Client: My target is the UPF0235 protein CU100_00970 from Phyllobacterium: MALWFREELDGIILFVRLTPRSAKDAIKGIKAAESGRYHLQVRVRAVPEDGKANLALVRLLSKWLDVAVRDMTIVSGATSRLKHIKISGDAEELALKLAALAPPET

My starting nanobody is: QVQLVESGGGLVQAGGSLRLSCAASGSISSIKASGWYRQAPGKQRELVATILSSGRINYADSVKGRFTISRDNAKNTVYLQMNSLKPEDTAVYYCRHLTREGGRLSDYWGQGTQVTVSS

Predicted structure:
């Protein structure tokens, strides 16, 4: 089990820390919080207003994982930088995609 | 106990080709994904190519059309064919196997092989 996502029966839960109002949309890597929980660090240009940053996040992840936007739902943290995103699909395939695409920590 | 060993690196002129191989020195079961990563001096390690047990392949944009990943499941060996090499491809190349053991994903990494592309 990876520390920055959790497998479920019908998909995965991805743990994200979103930084809005950035210079570019980017997936930066995986970082531990003080709590010991790990989050995928994601930056988006979009402002943190009225779901704009959330939409940009989901679109960026959709391109990165080659997963349809409709298969992604923010299930926790809609108004927080720390988010849980449900990605529906084959849990093992999604876990392998995430593990393979994420850069090594160092 | 298992070690991954890369081979096939070396010095080559721009426009040339190299074929990297990654063999396991022991028994590895349940390989779910394999890949090649590279690290140039002063840079972070980056993904080059991956192949999933499903057969799905992914390449970094900088190598698409020039590099081909493949594997031989019977030998637990992964390959990287590198064509039309450029000086910017100079790096240490690492192979990786991602396994599932006891419900957990685990990594095996090679020690790396140097690829140097001269102009």
């Amino acid at each position: 089990m990876a520390l920055w996502f959790r497998e479920e029966l019908d998909g995965i839960i991805l743990f994200v820390r979103l930084t809005p109002r950035s210079a570019k949309d980017a997936i930066k890597g995986i970082k531990a919080a003080e709590s010991g929980r790990y989050h995928l660090q994601v930056r988006v240009r979009a402002v943190p207003e009225d779901g704009k940053a959330n939409l940009a996040l989901v679109r960026l992840l959709s391109k990165w994982l080659d997963v349809a936007v409709r298969d992604m739902t923010i299930v926790s943290g809609a108004t927080s930088r720390l988010k849980h995103i449900k990605i529906s699909g084959d849990a093992e395939e999604l876990a392998l995609k995430l593990a393979a695409l994420a850069p090594p920590e160092t | 106990q298992v070690q991954l060993v890369e081979s096939g690196g070396g010095l080559v002129q721009a426009g040339g080709s190299l074929r990297l191989s990654c063999a396991a020195s022991g028994s590895i079961s349940s390989i779910k994904a394999s890949g090649w990563y590279r690290q140039a001096p002063g840079k972070q390690r980056e993904l080059v190519a991956t192949i999933l047990s499903s057969g799905r392949i992914n390449y970094a944009d900088s190598v698409k059309g020039r590099f081909t990943i493949s594997r031989d499941n019977a030998k637990n060996t992964v390959y990287l064919q590198m064509n039309s090499l450029k000086p910017e491809d100079t790096a240490v190349y690492y192979c990786r196997h991602l396994t599932r053991e006891g419900g957990r994903l685990s990594d095996y990494w090679g020690q790396g092989t140097q690829v140097t592309v001269s102009s």

How does it sit?

Consultant: Every structure and binding effect here is computed, not measured. Numbering runs sequentially along each chain, with no antibody scheme. The binder lies along a target helix, with CDR2's L52 and T50 against target L96 and A100, while binder Y37 and R96 hydrogen-bond to the helix backbone. Binder K32, R56 and R100 form salt bridges with target E92, D66 and E7, respectively.

Client: What does R56→M/N58→R/L105→Y/S106→L do?

Consultant: Computed binding goes up. In CDR2, M56 gives up a salt bridge but removes a positive charge near target K97, and R58 reaches the backbone of target W64. In CDR3, where leucine only grazed the helix, Y105 rests on target A95, L96 and A99 and hydrogen-bonds to the backbone. Binder L106 makes no lasting contact. Credit cannot be divided, and all four enter the template, the design we build on.

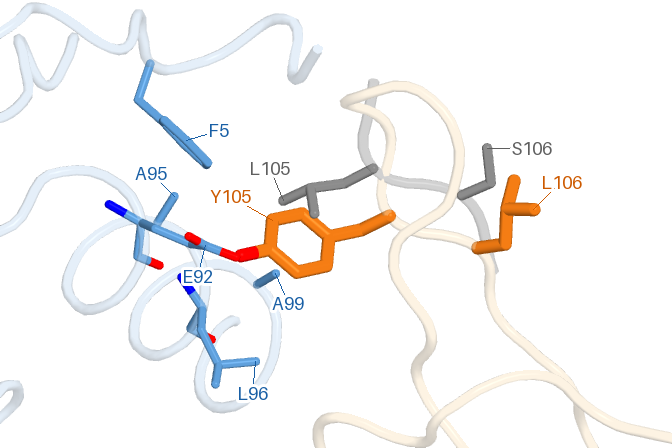
L105→Y/S106→L near target E92, A95, L96 and A99, with old side chains gray, new ones orange and target residues blue. In every panel, a dashed line is a polar contact in that particular model; the discussion ignores those that don't recur across predictions.

Client: And Y105→A?

Consultant: It is expected to hurt. Alanine keeps none of the tyrosine's packing or hydrogen bonds, which suggests the ring is useful in this template.

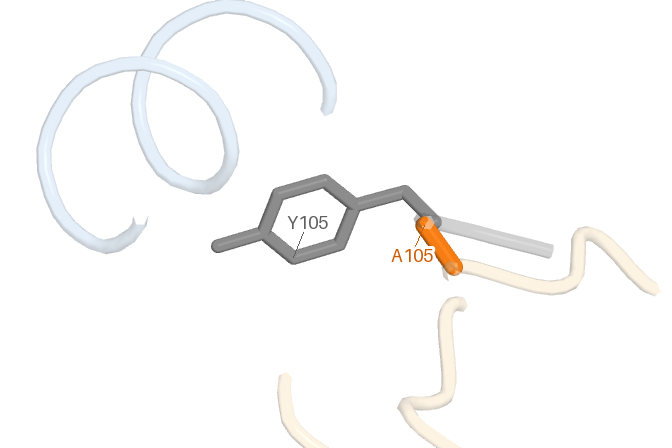
Y105→A, with the old binder laid onto the new pose and no target residue close enough to draw.

Client: What about T50→G/L52→F/R58→D/Y105→K?

Consultant: This variant is far less likely to bind, by the model. It has no reliable placement, so its contacts cannot be read. Replacing binder L52, R58 and Y105 together may disturb too much of the interface.

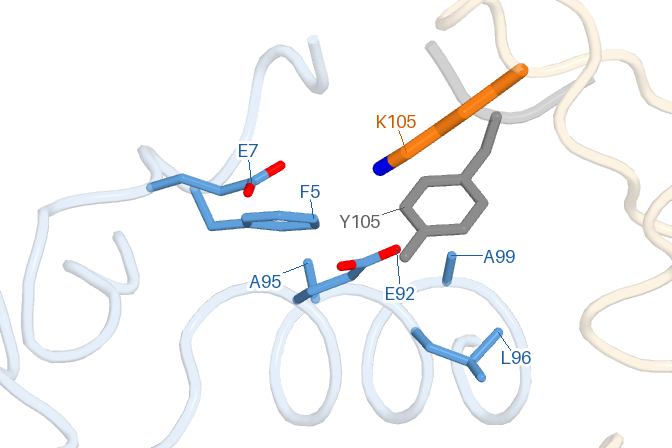
Y105→K laid onto the earlier design's pose, near target E92, A95, L96 and A99.

Client: How does A33→L fare?

Consultant: It is predicted to be helpful and joins the template. In CDR1, alanine hardly reached target L96 and A100; leucine lies against both, probably filling a hydrophobic gap. Neighboring binder K32 also regains its salt bridge to target E92.

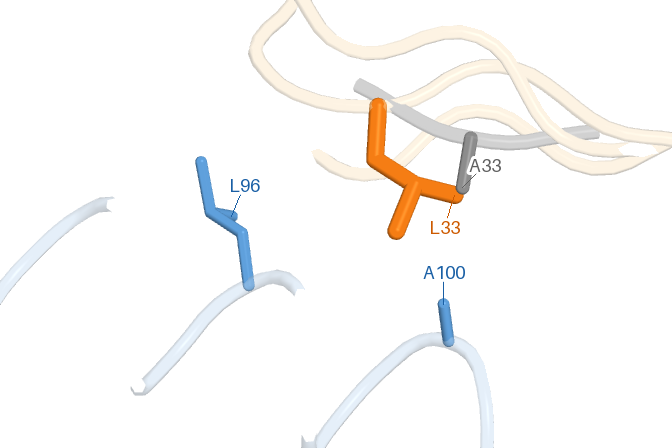
A33→L beside target L96 and A100.

Client: And T50→V?

Consultant: Computed binding rises, so the template takes V50. Both side chains touch target A100 from CDR2. Valine replaces a hydroxyl with a methyl, which presumably suits that nonpolar spot better.

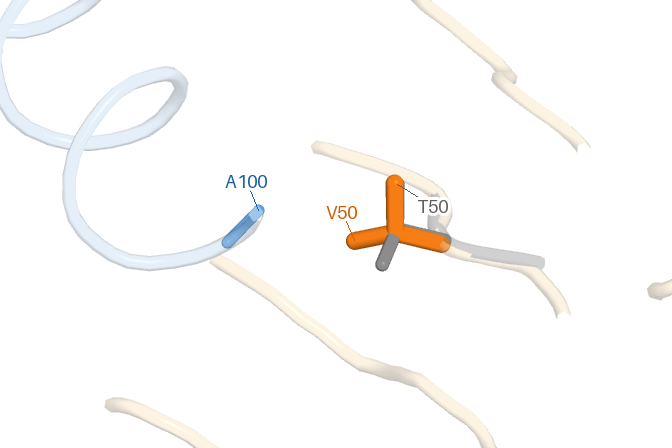
T50→V beside target A100.

Client: What happens with M56→W/L98→M?

Consultant: The pair is expected to help, and both are carried forward. Binder M56 leaned on target K97; the broader tryptophan covers D66, K97 and L101 and hydrogen-bonds to D66. In CDR3, M98 settles against target A99, which leucine only brushed.

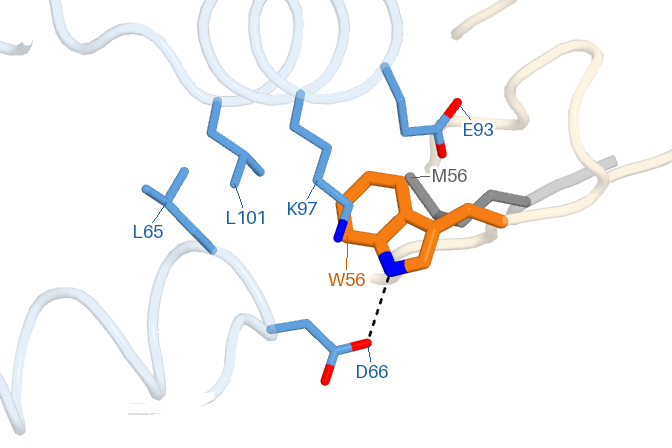
M56→W among target D66, K97 and L101.

Client: What does Y105→G do?

Consultant: Computed binding is about unchanged, and the template keeps tyrosine. By now the ring lies against target M1, E7, E92 and L96 and hydrogen-bonds to E7. Glycine loses all that, so the contacts don't explain the result. Perhaps the position matters less than it did in the earlier template.

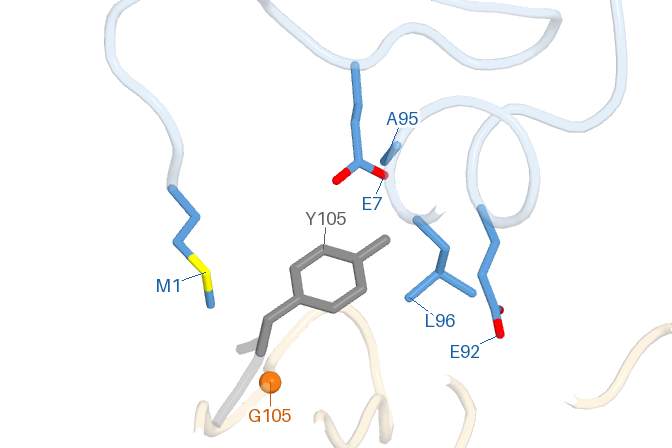
Y105→G near target M1, E7, E92 and L96.

Client: And K32→N/R58→P?

Consultant: Together they are predicted to be harmful. Binder N32 still touches target L96 but loses the salt bridge to E92. Proline cannot donate the hydrogen bond that binder R58 gave to target W64's backbone, and it leaves L101 too. Either loss could be responsible.

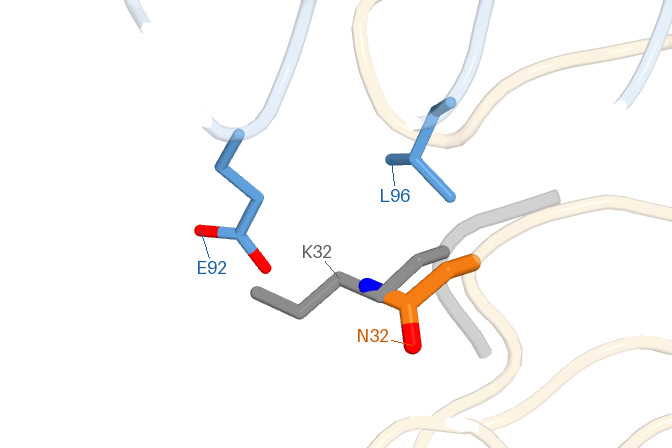
K32→N near target E92 and L96.

Client: How about R96→G?

Consultant: Computed binding goes down. This CDR3 arginine hydrogen-bonds to the backbone of target A99, and glycine offers nothing in its place. With no other contact changing, that bond is a likely cause.

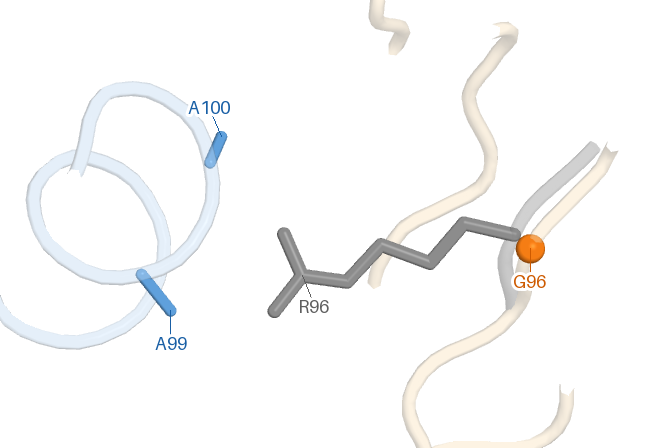
R96→G near target A99 and A100.

Client: And R100→M?

Consultant: It is predicted to be harmless, with no gain either, so R100 stays. The CDR3 arginine pairs with target E7 and E92, while methionine just skims E92. Those salt bridges may be worth little because water competes for the charges.

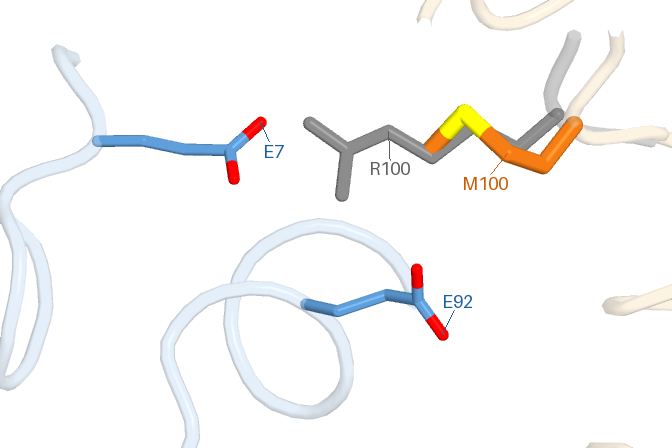
R100→M near target E7 and E92.

Client: What of S54→F/R58→K/R96→Y/Y105→F?

Consultant: Computed binding falls sharply. Binder F54 gains packing on target E93, L96 and K97, and F105 shifts onto A95 and A99. But the substitutions remove hydrogen bonds to target E93, W64, A99 and E7, respectively. The new packing apparently cannot compensate, though no single substitution can be blamed.

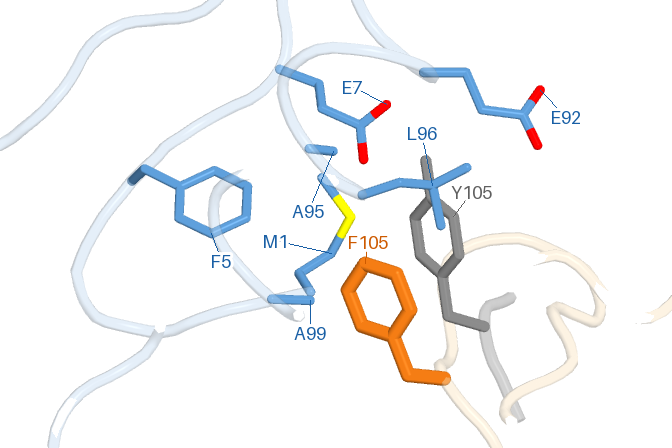
Y105→F near target E7, E92, A95 and A99.

Client: What does L33→A/R58→N do?

Consultant: Restoring these starting residues is expected to hurt. Binder A33 retreats from target L96 and A100, while N58 touches L101 but misses W64's backbone. That fits the earlier gain from leucine, without isolating the arginine's share.

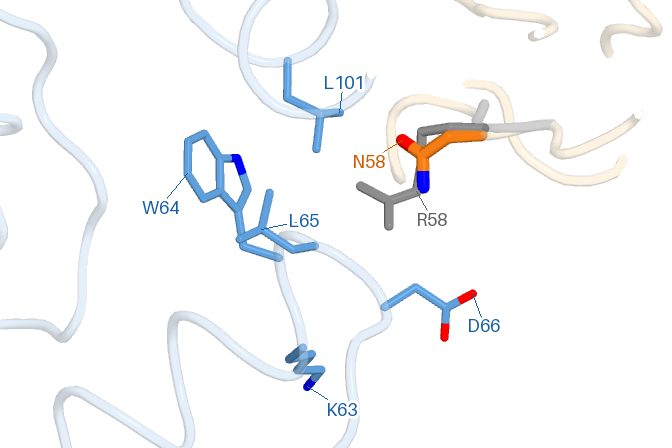
R58→N near target W64 and L101.

Client: And V50→A/R58→I/R100→N/Y105→N?

Consultant: By the model, this variant is less likely to bind. Binder A50 and I58 scarcely reach target A100 and L101, the bond to W64 is gone, and neither asparagine holds a contact. Positions 100 and 105 each tolerated a substitution in this template, so 50 and 58 are plausible but unproven causes.

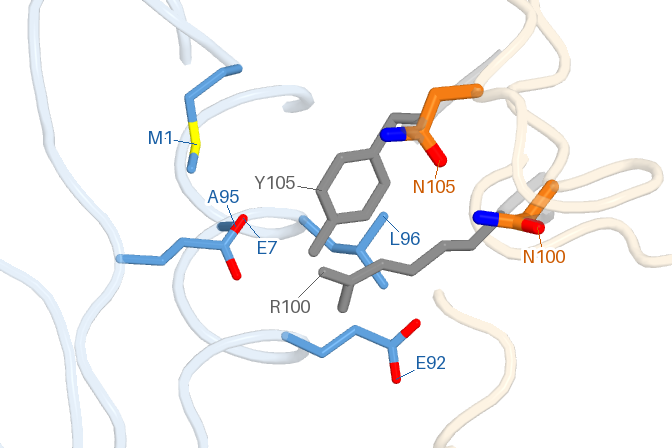
Y105→N/R100→N near target M1, E7, E92 and L96.

Client: What about M98→L?

Consultant: Computed binding holds about level, and M98 stays. Leucine meets target A99 more lightly, while binder L33 picks up contact there. This suggests tryptophan supplied most of the earlier paired gain.

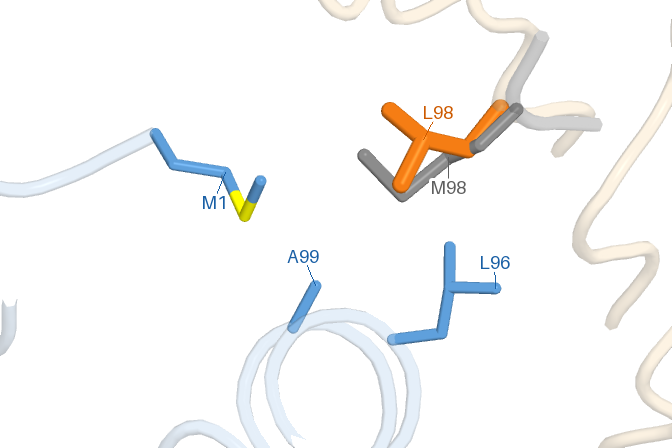
M98→L near target L96 and A99.

Client: And W56→R?

Consultant: It is predicted to be harmful. Arginine finds a salt bridge with target E93 but loses the ring's contacts with D66, K97 and L101. It also puts positive charge beside K97 again, which probably adds to the cost.

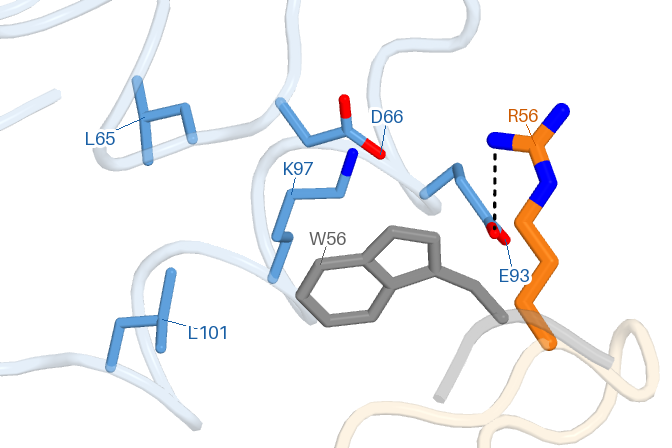
W56→R among target D66, E93, K97 and L101.

Client: How does R96→Q/R100→K fare?

Consultant: Computed binding drops. Binder Q96 loses the bond to target A99's backbone, and K100 pairs with target E92 but not E7. Since even methionine is tolerated at 100, position 96 is the likelier cause.

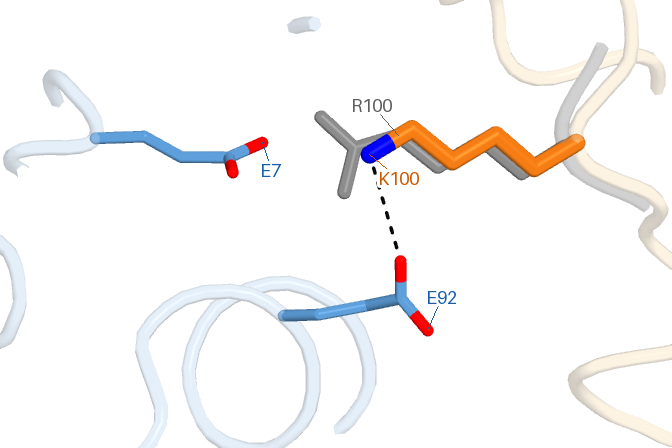
R100→K near target E7 and E92.

Client: And S54→V?

Consultant: It is expected to make little difference, so the template keeps serine. Valine trades this CDR2 residue's hydrogen bond to target E93 for packing on the same residue, apparently an even exchange.

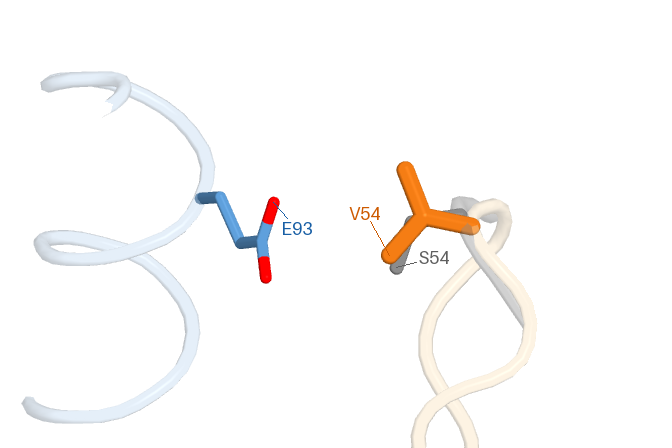
S54→V beside target E93.

Client: What does R96→N do?

Consultant: The substitution is expected to hurt. Asparagine can donate hydrogen bonds but seems too short to reach target A99's backbone. As with glycine and glutamine, no stable contact remains.

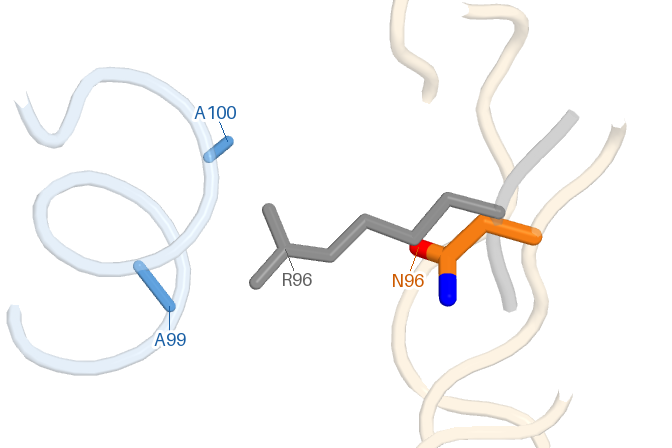
R96→N near target A99 and A100.

Client: Which design comes out best overall?

Consultant: The template carrying A33→L/T50→V/R56→W/N58→R/L98→M/L105→Y/S106→L. Its predicted binding is far better than the start's, and its interface is modelled with confidence. Its sequence is: QVQLVESGGGLVQAGGSLRLSCAASGSISSIKLSGWYRQAPGKQRELVAVILSSGWIRYADSVKGRFTISRDNAKNTVYLQMNSLKPEDTAVYYCRHMTREGGRYLDYWGQGTQVTVSS

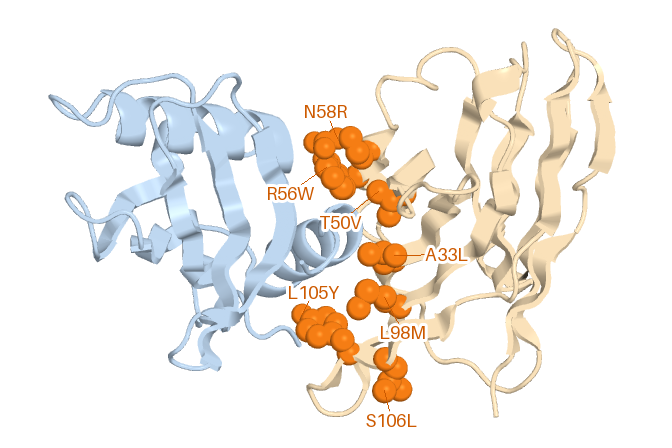
The final complex, with the target pale blue, the binder pale orange and side chains that differ from the start as orange spheres.

Client: So what does this target want from a binder?

Consultant: The predictions favor nonpolar cover for target L96 and A100, supplied by binder L33 and V50 alongside L52. They favor tryptophan at binder position 56, spanning target D66, K97 and L101. They also favor long hydrogen-bond donors that reach the target's backbone: binder R96 to A99 and, less certainly, R58 to W64, since position 58 never changes alone.

Binder positions 54, 98 and 100 each tolerate a modest nonpolar replacement. Y105 matters in an earlier template but appears dispensable in the final one. The predictions argue against shortening the side chain at 96, shrinking 33, placing arginine at 56 beside target K97, and giving up several hydrogen bonds at once for extra aromatic packing.